User: What is the target, and where on it does the antibody sit?

Target sequence: MKKRVLLFVSIVSLSLTFNSCSKDDDNGSSTSGNIAGKWIYLKQGEIVGGEEVLYPYENSCSSENDFTQIYSNGTLRDVYYNSTCSESIDNATWTRSGNMITVSYGPGESSTSEIIELTSTKLKVKYYDEVDEIYYLTEFLRD

Starting antibody Fv: VH: QVQLQESGPGLVKPSETLSLTCTVSGYSMTQFHYYNWIRQPFGKGLEWMGYIAHNGRPNFNPSLKNRVTISRDTSKNQFSLKLSSVTAADTAVYYCARSSIVSGMRYWGQGTTVTVSS VL: DIQMTQSPSSLSASVGDRVTITCRASQDVDRVLNWYQQKPGKAPKLLIYYAGYLKSGVPSRFSGSGSGTDYTFTISSLQPEDIATYFCQQSDDNPYTFGGGTKLEIK

Predicted starting complex, target first:
Amino acid sequence: MKKRVLLFVSIVSLSLTFNSCSKDDDNGSSTSGNIAGKWIYLKQGEIVGGEEVLYPYENSCSSENDFTQIYSNGTLRDVYYNSTCSESIDNATWTRSGNMITVSYGPGESSTSEIIELTSTKLKVKYYDEVDEIYYLTEFLRD
Amino acid sequence: QVQLQESGPGLVKPSETLSLTCTVSGYSMTQFHYYNWIRQPFGKGLEWMGYIAHNGRPNFNPSLKNRVTISRDTSKNQFSLKLSSVTAADTAVYYCARSSIVSGMRYWGQGTTVTVSS
Amino acid sequence: DIQMTQSPSSLSASVGDRVTITCRASQDVDRVLNWYQQKPGKAPKLLIYYAGYLKSGVPSRFSGSGSGTDYTFTISSLQPEDIATYFCQQSDDNPYTFGGGTKLEIK
């Protein structure tokens, strides 16, 4: 069953990675890491009333984790495993300007997200969906 | 601007499989959304049947005893419901809906009535 | 499964009245609780999400509150167009579950 993880409650499983809790007031957020790498989906969620509400990412395959492989040459692959653990790959390109990353899956299929945290082990991005009027969050762990 | 529309047969015979498709327009299916089927017998409450997530992970209401399959076709921006071995108790209005993780089902189809009858 | 007990099942009130509907979950749903309005022959429409946040475009006379197992939906001043059935719904845990609904009528 889906179990809710709240960053503000300090029951978050990842070493109390509370950098996200202080980002509104904090100039010390780390975004200096190398974005290239294999990034395992760890949590997804939303900002509701200024609060981050995050849930563990739900993999469909019990033995494989979904991930994003980001290459330094400006390409990336989103890799998903279905319930029989067969993989599906979405290829894309990416560019970065400061803490903003833009990913394109083709003409008219691009999105821009804010890099909230990027260290040697963690990547956290925030995406504003103008249609839903929701800030979405994704946390990754470097494999 | 986002629109969901159910389609499929309105009449299904007992013991057969109910099959519906939901077409999503005005927005591509994304990794942040869940694509749900909900049904409502006439004059009664709402029953969540299940969803399929962007990565293809389904979750089904266990009360439906494995009769439910939900699938997607991202190239057509569609997702579908199959409900096997139907009886008169499966007569309802069927809705498709798109939800986010915690911010509710923001977009609903208009609903389609499915009657199970000989 | 989380059972959602919604009360009252029906309610009759006058224009201008304050209307309160409650929803009790059989276990803590951690504020991941939504409220929907359904008019006859129409699909449900989201009004409130995460216990108390209004979806964009929803009039401010609608509000929600609560935590844990107990949640409340309020219309501060009932309007004629508010005739509908109202449903709560939790999405904290699968399967998602709805309350039984509250049919609201105008006297």

Reply: The target is a lipocalin-like protein from Flavobacterium. The site spans strands rich in tyrosines and acidic residues, their neighboring loops, and the basic N-terminus. All structures and binding effects here are predictions; none of these antibodies has been made or tested.

Binder residues are marked HC for heavy chain or LC for light chain, and unmarked residues belong to the target. Numbering runs sequentially along each chain.

User: What happens with LC aspartate 30 to serine and LC tyrosine 96 to leucine?

Reply: LC Asp30 forms a salt bridge with target Arg4, and LC Tyr96 hydrogen-bonds to Lys2. The mutant is level by the score with the parent sequence, meaning the best design so far, so neither change is kept. Neither new residue holds a steady contact, but the pose shifts and HC Val102 and HC Ser103 gain packing, which may compensate.

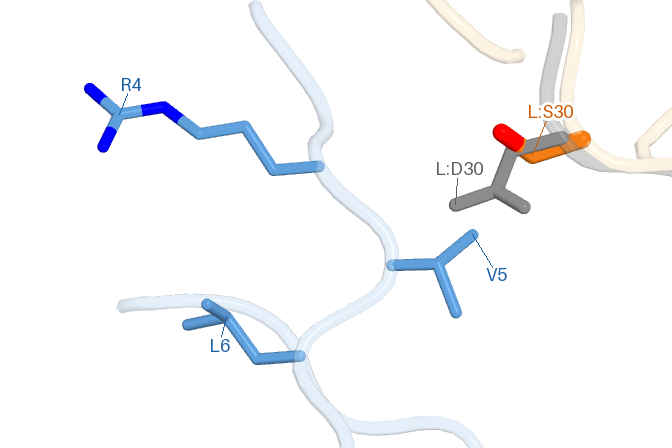
LC aspartate 30 to serine near target Arg4, with the old side chain gray, the new one orange and target residues blue. Each close-up shows one of several predicted models, with close polar atoms joined by dashes; a bond that most other predictions lack is treated as absent in the text.

User: How about HC tyrosine 34 to valine with HC asparagine 55 to aspartate?

Reply: HC Tyr34 has no lasting contact, while HC Asn55 hydrogen-bonds to target Tyr57 and the Glu58 backbone and rests against Tyr80. This mutant comes out far behind in the prediction and is dropped. In a shifted pose, HC Asp55 trades those partners for a salt bridge with Arg4, and HC Val34 stays unengaged. A negative charge may suit the acidic surroundings of Glu58 poorly, though the valine could share the blame.

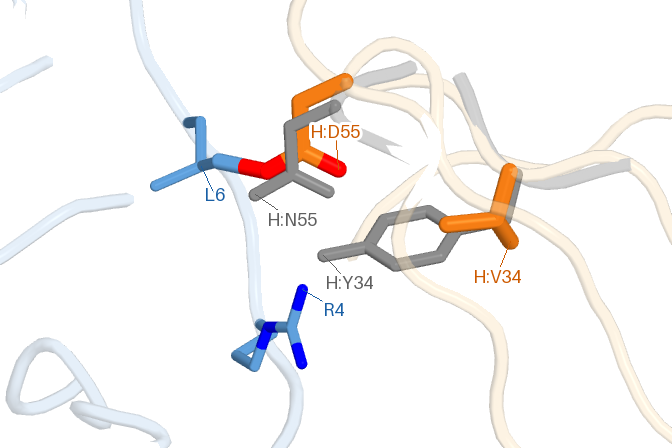
HC asparagine 55 to aspartate and HC tyrosine 34 to valine near target Arg4 and Leu6, with the old binder laid onto the new pose.

User: And HC phenylalanine 32 to valine with HC valine 102 to aspartate?

Reply: HC Phe32 lies against target Tyr127 and Tyr136. HC Val102 nestles among Glu46, Val53 and Tyr55, its backbone bonded to Glu46. The result is a far poorer predicted binder, so the parent sequence stands. The pose moves, and HC Val32 meets Phe8 instead of the tyrosines. HC Asp102 keeps the backbone bond and hydrogen-bonds to Tyr55, but puts its charge beside Glu46. Repulsion and lost packing probably both contribute.

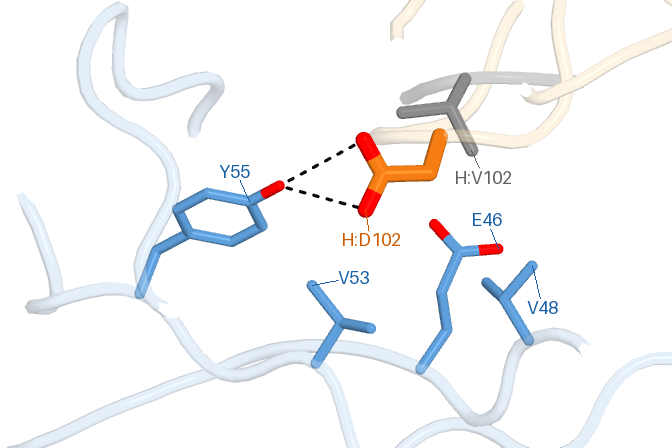
HC valine 102 to aspartate among target Glu46, Val48, Val53 and Tyr55.

User: What about HC phenylalanine 32 to tyrosine and HC asparagine 59 to histidine?

Reply: HC Phe32 contacts target Tyr127 and Tyr136, whereas HC Asn59 only grazes Glu58. The mutant is superior by the score and becomes the parent sequence. HC Tyr32 retains both aromatic partners, HC His59 hydrogen-bonds to Glu58, and LC Tyr50 picks up Glu51. Adding polar contacts while preserving ring packing plausibly helps, but neither change can be credited alone.

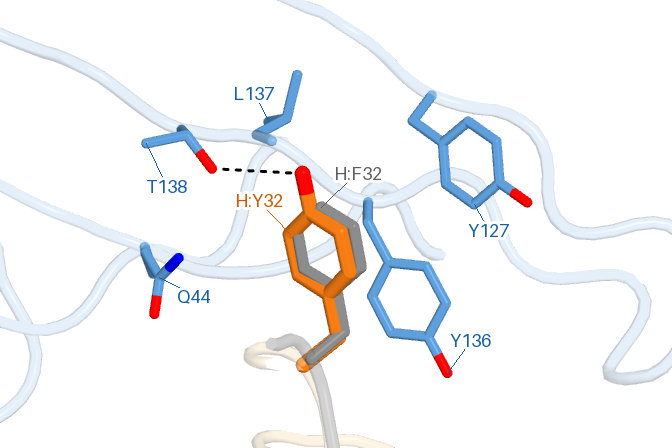
HC phenylalanine 32 to tyrosine beside target Tyr127 and Tyr136.

User: What do LC tyrosine 53 to isoleucine and LC asparagine 94 to aspartate do?

Reply: LC Tyr53 covers target Val48 and Gly49, and LC Asn94 has no regular partner. Predicted binding is about the same, and the parent sequence stays. LC Ile53 touches Val48 alone, while LC Asp94 just brushes Met1. A nonpolar contact with Val48 may be all this spot needs.

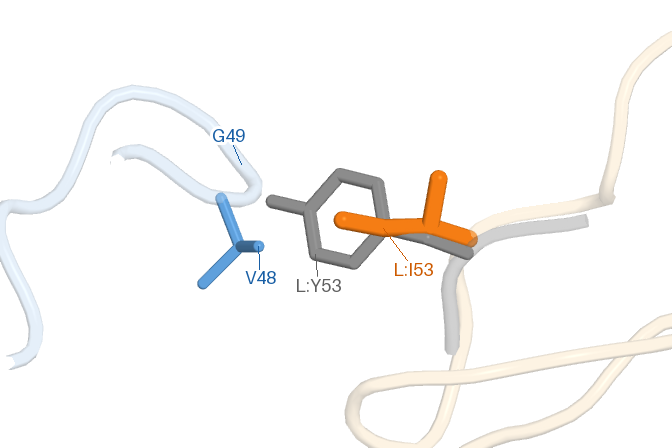
LC tyrosine 53 to isoleucine beside target Val48 and Gly49.

User: Suppose the changes are HC tyrosine 34 to arginine and LC tyrosine 53 to tryptophan?

Reply: HC Tyr34 makes no steady contact, and LC Tyr53 sits on target Val48 and Gly49. The prediction is roughly a tie, so neither is adopted. LC Trp53 covers the same residues, suggesting that the larger ring finds nothing extra. HC Arg34 lies near the like-charged Lys2 without an evident net cost.

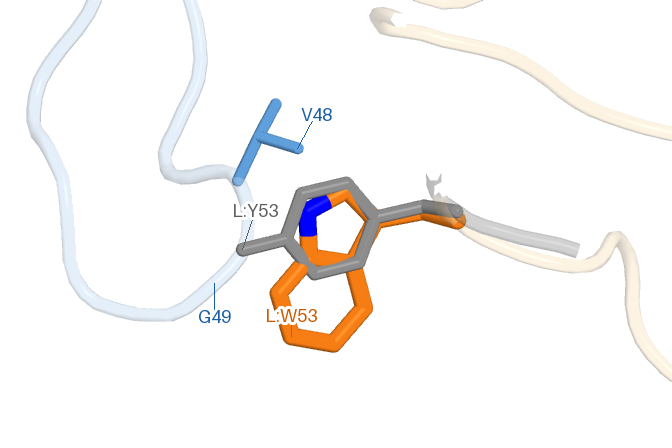
LC tyrosine 53 to tryptophan beside target Val48 and Gly49.

User: How does HC tyrosine 32 to methionine fare with HC isoleucine 101 to phenylalanine?

Reply: HC Tyr32 leans on target Tyr127 and Tyr136. HC Ile101 touches Gln44 and Tyr55, and its backbone bonds to Glu46. By the model, this mutant is less likely to bind, and it is set aside. HC Met32 loses Tyr127, while HC Phe101 packs more widely but gives up the backbone bond. The pose shifts, and HC His33 loses its bonds to Asp132 and Tyr136. Added bulk may displace the loops, and the missing HC Tyr32 ring may also matter.

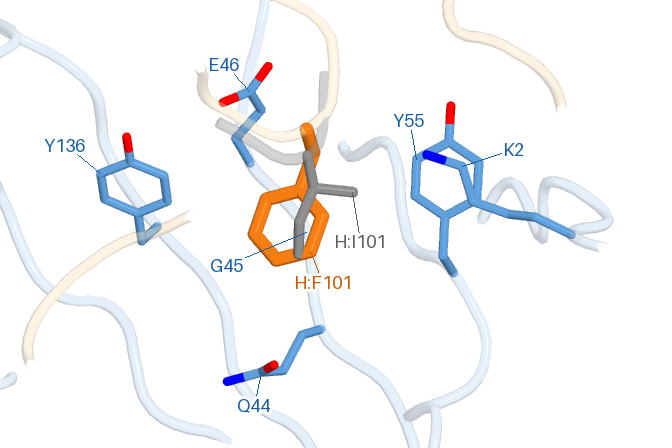
HC isoleucine 101 to phenylalanine among target Gln44, Glu46, Tyr55 and Tyr136.

User: What of HC serine 100 to arginine plus LC tyrosine 50 to histidine?

Reply: HC Ser100 hydrogen-bonds to target Glu46 and touches Tyr136. LC Tyr50 lies across Val48, Glu51 and Val53, bonding to Glu51. The pair is inferior by the score and is not kept. HC Arg100 presses against Glu46 and Tyr136 without a salt bridge, LC His50 loses Glu51, and the pose moves. Each change removes a hydrogen bond to a glutamate, which may explain the decline.

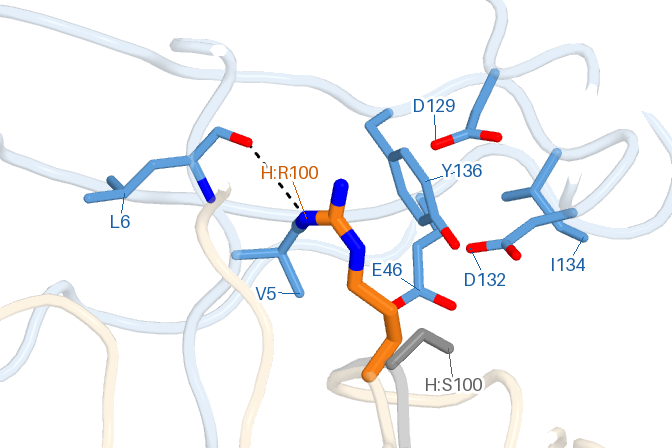
HC serine 100 to arginine near target Glu46, Ile134 and Tyr136.

User: And HC asparagine 55 to arginine with LC tyrosine 49 to valine?

Reply: In the parent sequence, HC Asn55 bonds to target Tyr57, Asp66 and the Glu58 backbone and touches Tyr80. The framework residue LC Tyr49 rests on Val48. The mutant comes out about even in the prediction, so nothing carries forward. HC Arg55 keeps Tyr80 and forms a salt bridge with Asp78, while LC Val49 scarcely reaches Val48. Set beside the earlier aspartate, this suggests that the patch accepts positive charge more readily than negative.

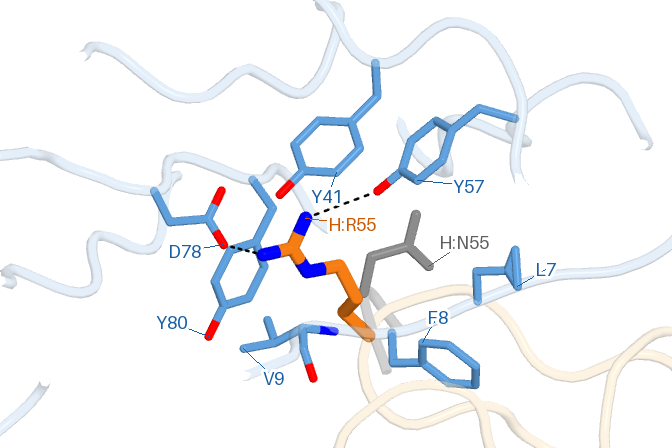
HC asparagine 55 to arginine near target Tyr57, Asp78 and Tyr80.

User: What follows from HC glutamine 31 to arginine and HC histidine 54 to lysine?

Reply: HC Gln31 touches and hydrogen-bonds to target Tyr41, and HC His54 rests against Tyr80. This mutant is a better predicted binder, and both changes enter the parent sequence. HC Arg31 stays against Tyr41 and bonds to Thr138. HC Lys54 keeps Tyr80 and adds a salt bridge with Asp90. Long side chains can lie along a ring while their tips reach polar partners, a likely reason for the joint gain.

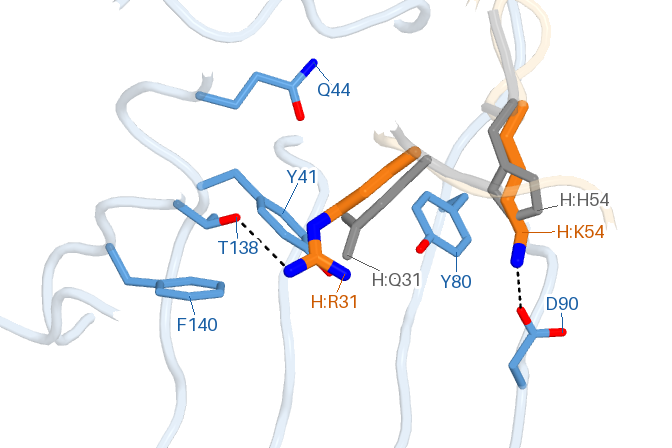
HC glutamine 31 to arginine and HC histidine 54 to lysine near target Tyr41, Tyr80, Asp90 and Thr138.

User: How about HC alanine 53 to lysine with LC aspartate 30 to tyrosine?

Reply: HC Ala53 has no stable contact, and LC Asp30 holds target Arg4 through packing, a backbone bond and a salt bridge. The model finds the mutant about as likely to bind, leaving the parent sequence in place. HC Lys53 bonds to the Glu58 backbone, and LC Tyr30 keeps Arg4 without the charge pairing. Gain and loss may cancel.

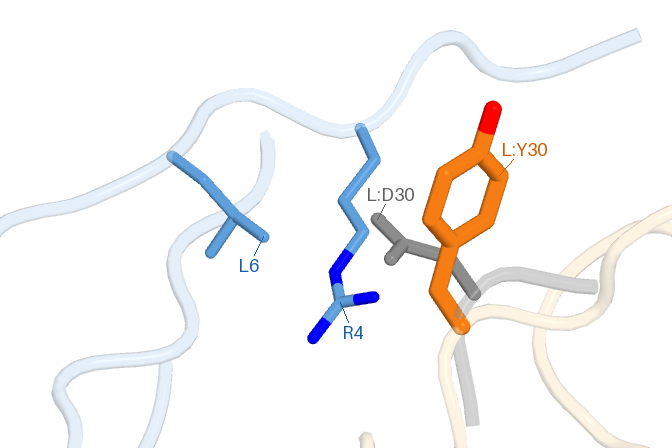
LC aspartate 30 to tyrosine beside target Arg4 and Leu6.

User: What if HC alanine 53 to lysine comes with LC tyrosine 53 to isoleucine?

Reply: The alanine lacks a steady partner, and the tyrosine covers target Val48 and Gly49. The score hardly moves, and neither change is retained. HC Lys53 again reaches the Glu58 backbone, and LC Ile53 keeps only Val48. In both mutants with this lysine, HC Arg31 loses its bond to Thr138, perhaps offsetting the new one.

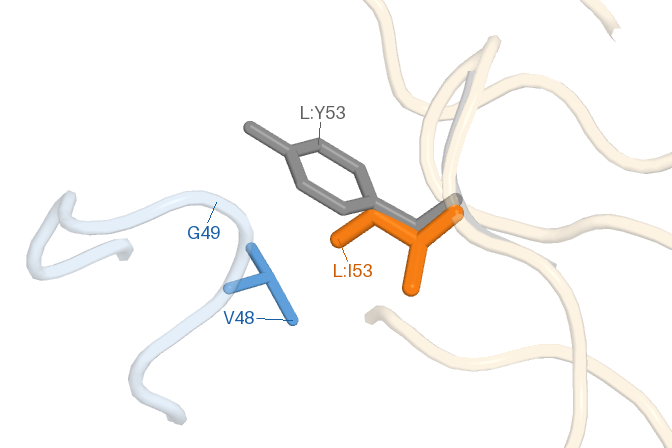
LC tyrosine 53 to isoleucine, shown with target Val48 and Gly49.

User: What about HC isoleucine 101 to valine and LC aspartate 92 to lysine?

Reply: HC Ile101 contacts target Gln44 and Tyr55 and bonds to Glu46 through its backbone. LC Asp92 pairs with Lys3 and hydrogen-bonds to Tyr55. Neither ahead nor behind in the prediction, the mutant is passed over. HC Val101 loses Gln44 but, unlike phenylalanine, preserves the backbone bond. LC Lys92 has no settled contact. New contacts elsewhere, including HC Ser28 with Glu109, may make up the difference.

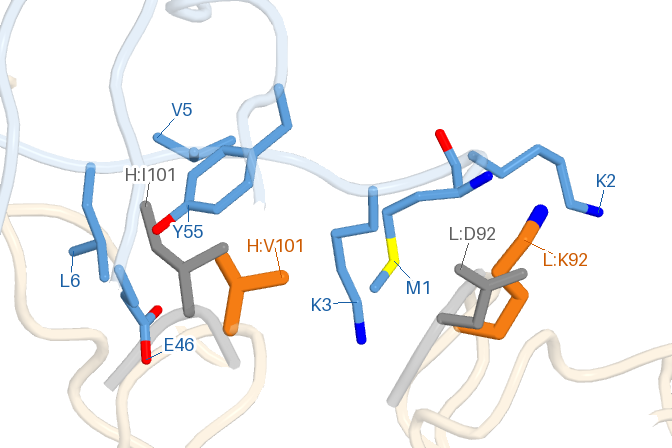
HC isoleucine 101 to valine and LC aspartate 92 to lysine near target Lys3, Glu46 and Tyr55.

User: And HC arginine 31 to aspartate with LC aspartate 30 to glutamate?

Reply: HC Arg31 engages target Tyr41 and Thr138, while LC Asp30 pairs with Arg4. This is a comparable predicted binder, so the parent sequence holds. HC Asp31 hydrogen-bonds to Tyr41, Gln44 and Tyr80, and LC Glu30 maintains the Arg4 contacts. Positive charge seems unnecessary at HC position 31, probably because its neutral polar neighbors can both donate and accept hydrogen bonds.

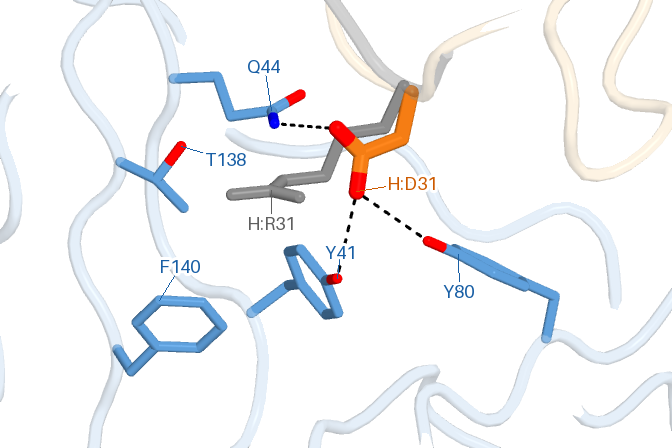
HC arginine 31 to aspartate among target Tyr41, Gln44, Tyr80 and Thr138.

User: What happens with HC tyrosine 32 to methionine and LC serine 56 to arginine?

Reply: HC Tyr32 sits against target Tyr127 and Tyr136, and LC Ser56 hydrogen-bonds to Glu133. The mutant comes out behind in the prediction and is discarded. LC Arg56 gains a salt bridge with Glu133, but HC Met32 reaches only Tyr136. Both methionine mutants trail their parent sequences, which points to the lost ring, although neither isolates that change.

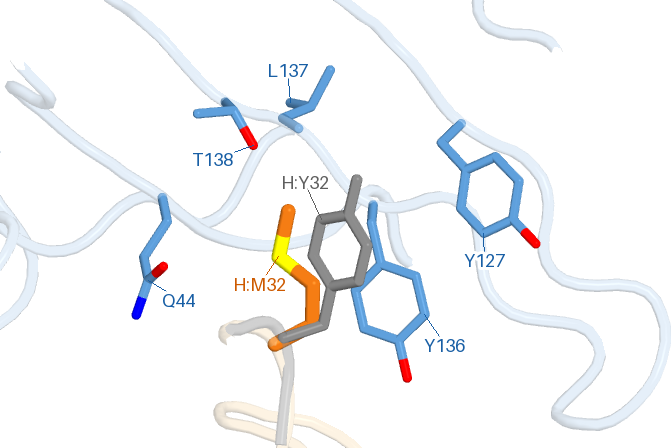
HC tyrosine 32 to methionine beside target Tyr127 and Tyr136.

User: How do HC tyrosine 27 to isoleucine and LC serine 91 to isoleucine compare?

Reply: HC Tyr27 hydrogen-bonds to target Asp129, and LC Ser91 only skims Tyr55. Little separates mutant and parent sequence by the score, so the latter remains. HC Ile27 settles against Val131, and the LC Ile91 backbone bonds to Lys2. These contacts may substitute for the lost bond to Asp129.

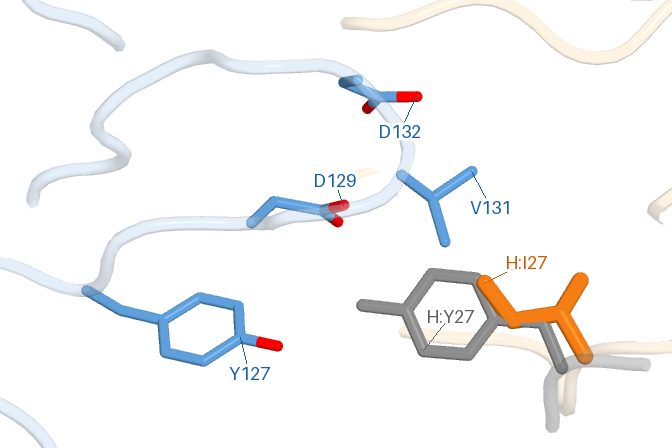
HC tyrosine 27 to isoleucine near target Asp129 and Val131.

User: What about HC tyrosine 27 to aspartate with HC tyrosine 32 to histidine?

Reply: HC Tyr27 bonds to target Asp129, and HC Tyr32 contacts Tyr127 and Tyr136. Predicted binding is essentially unchanged, and the changes are left out. HC Asp27 sits near the like-charged Asp129 and HC His32 touches only Tyr136, so the local contacts do not explain the tie. New bonds from HC Arg31 to Tyr41, Tyr57 and Asp66 may compensate. Losing Tyr127 is evidently not always costly overall.

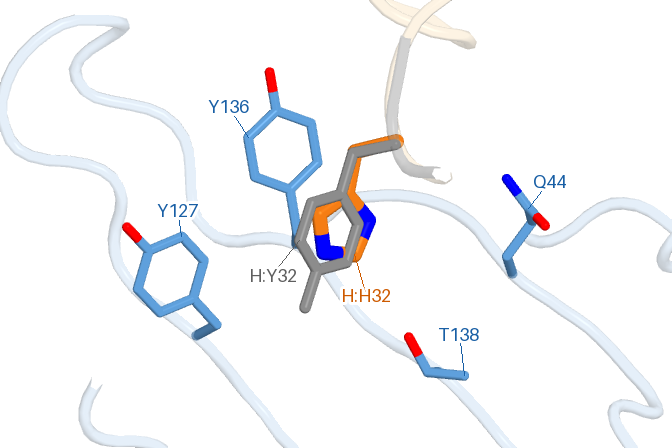
HC tyrosine 32 to histidine beside target Tyr127 and Tyr136.

User: Which design is best overall?

Reply: It is the current parent sequence, carrying HC glutamine 31 to arginine, HC phenylalanine 32 to tyrosine, HC histidine 54 to lysine and HC asparagine 59 to histidine. It is a far better predicted binder than the start, and its interface is modelled with confidence.

Final sequence: VH: QVQLQESGPGLVKPSETLSLTCTVSGYSMTRYHYYNWIRQPFGKGLEWMGYIAKNGRPHFNPSLKNRVTISRDTSKNQFSLKLSSVTAADTAVYYCARSSIVSGMRYWGQGTTVTVSS VL: DIQMTQSPSSLSASVGDRVTITCRASQDVDRVLNWYQQKPGKAPKLLIYYAGYLKSGVPSRFSGSGSGTDYTFTISSLQPEDIATYFCQQSDDNPYTFGGGTKLEIK

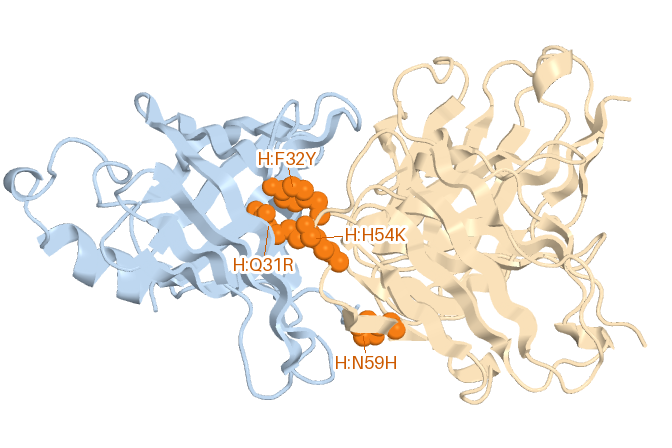
The whole final complex, with the target pale blue, the binder pale orange and side chains that differ from the start as orange spheres.

User: So what does this target want from a binder?

Reply: The predictions favor compact, uncharged residues at HC positions 100 to 103, hydrogen-bonding to target Glu46, with branched nonpolar side chains at 101 and 102 near Tyr55. They favor a ring at HC position 32 against Tyr136, and tyrosine at LC position 50 across Val48, Glu51 and Val53. Hydrogen-bond donors or basic residues at HC positions 54, 55 and 59 suit the acidic surface of Glu58, Asp66, Asp78 and Asp90. HC positions 27 and 31 and LC positions 30 and 53 accept varied side chains.

Because the changes come in pairs, individual preferences remain inferences. With that limit, the predictions favor avoiding aspartate at HC positions 55 and 102, methionine at HC position 32, and bulky replacements at HC positions 100 and 101 that cost hydrogen bonds to target Glu46.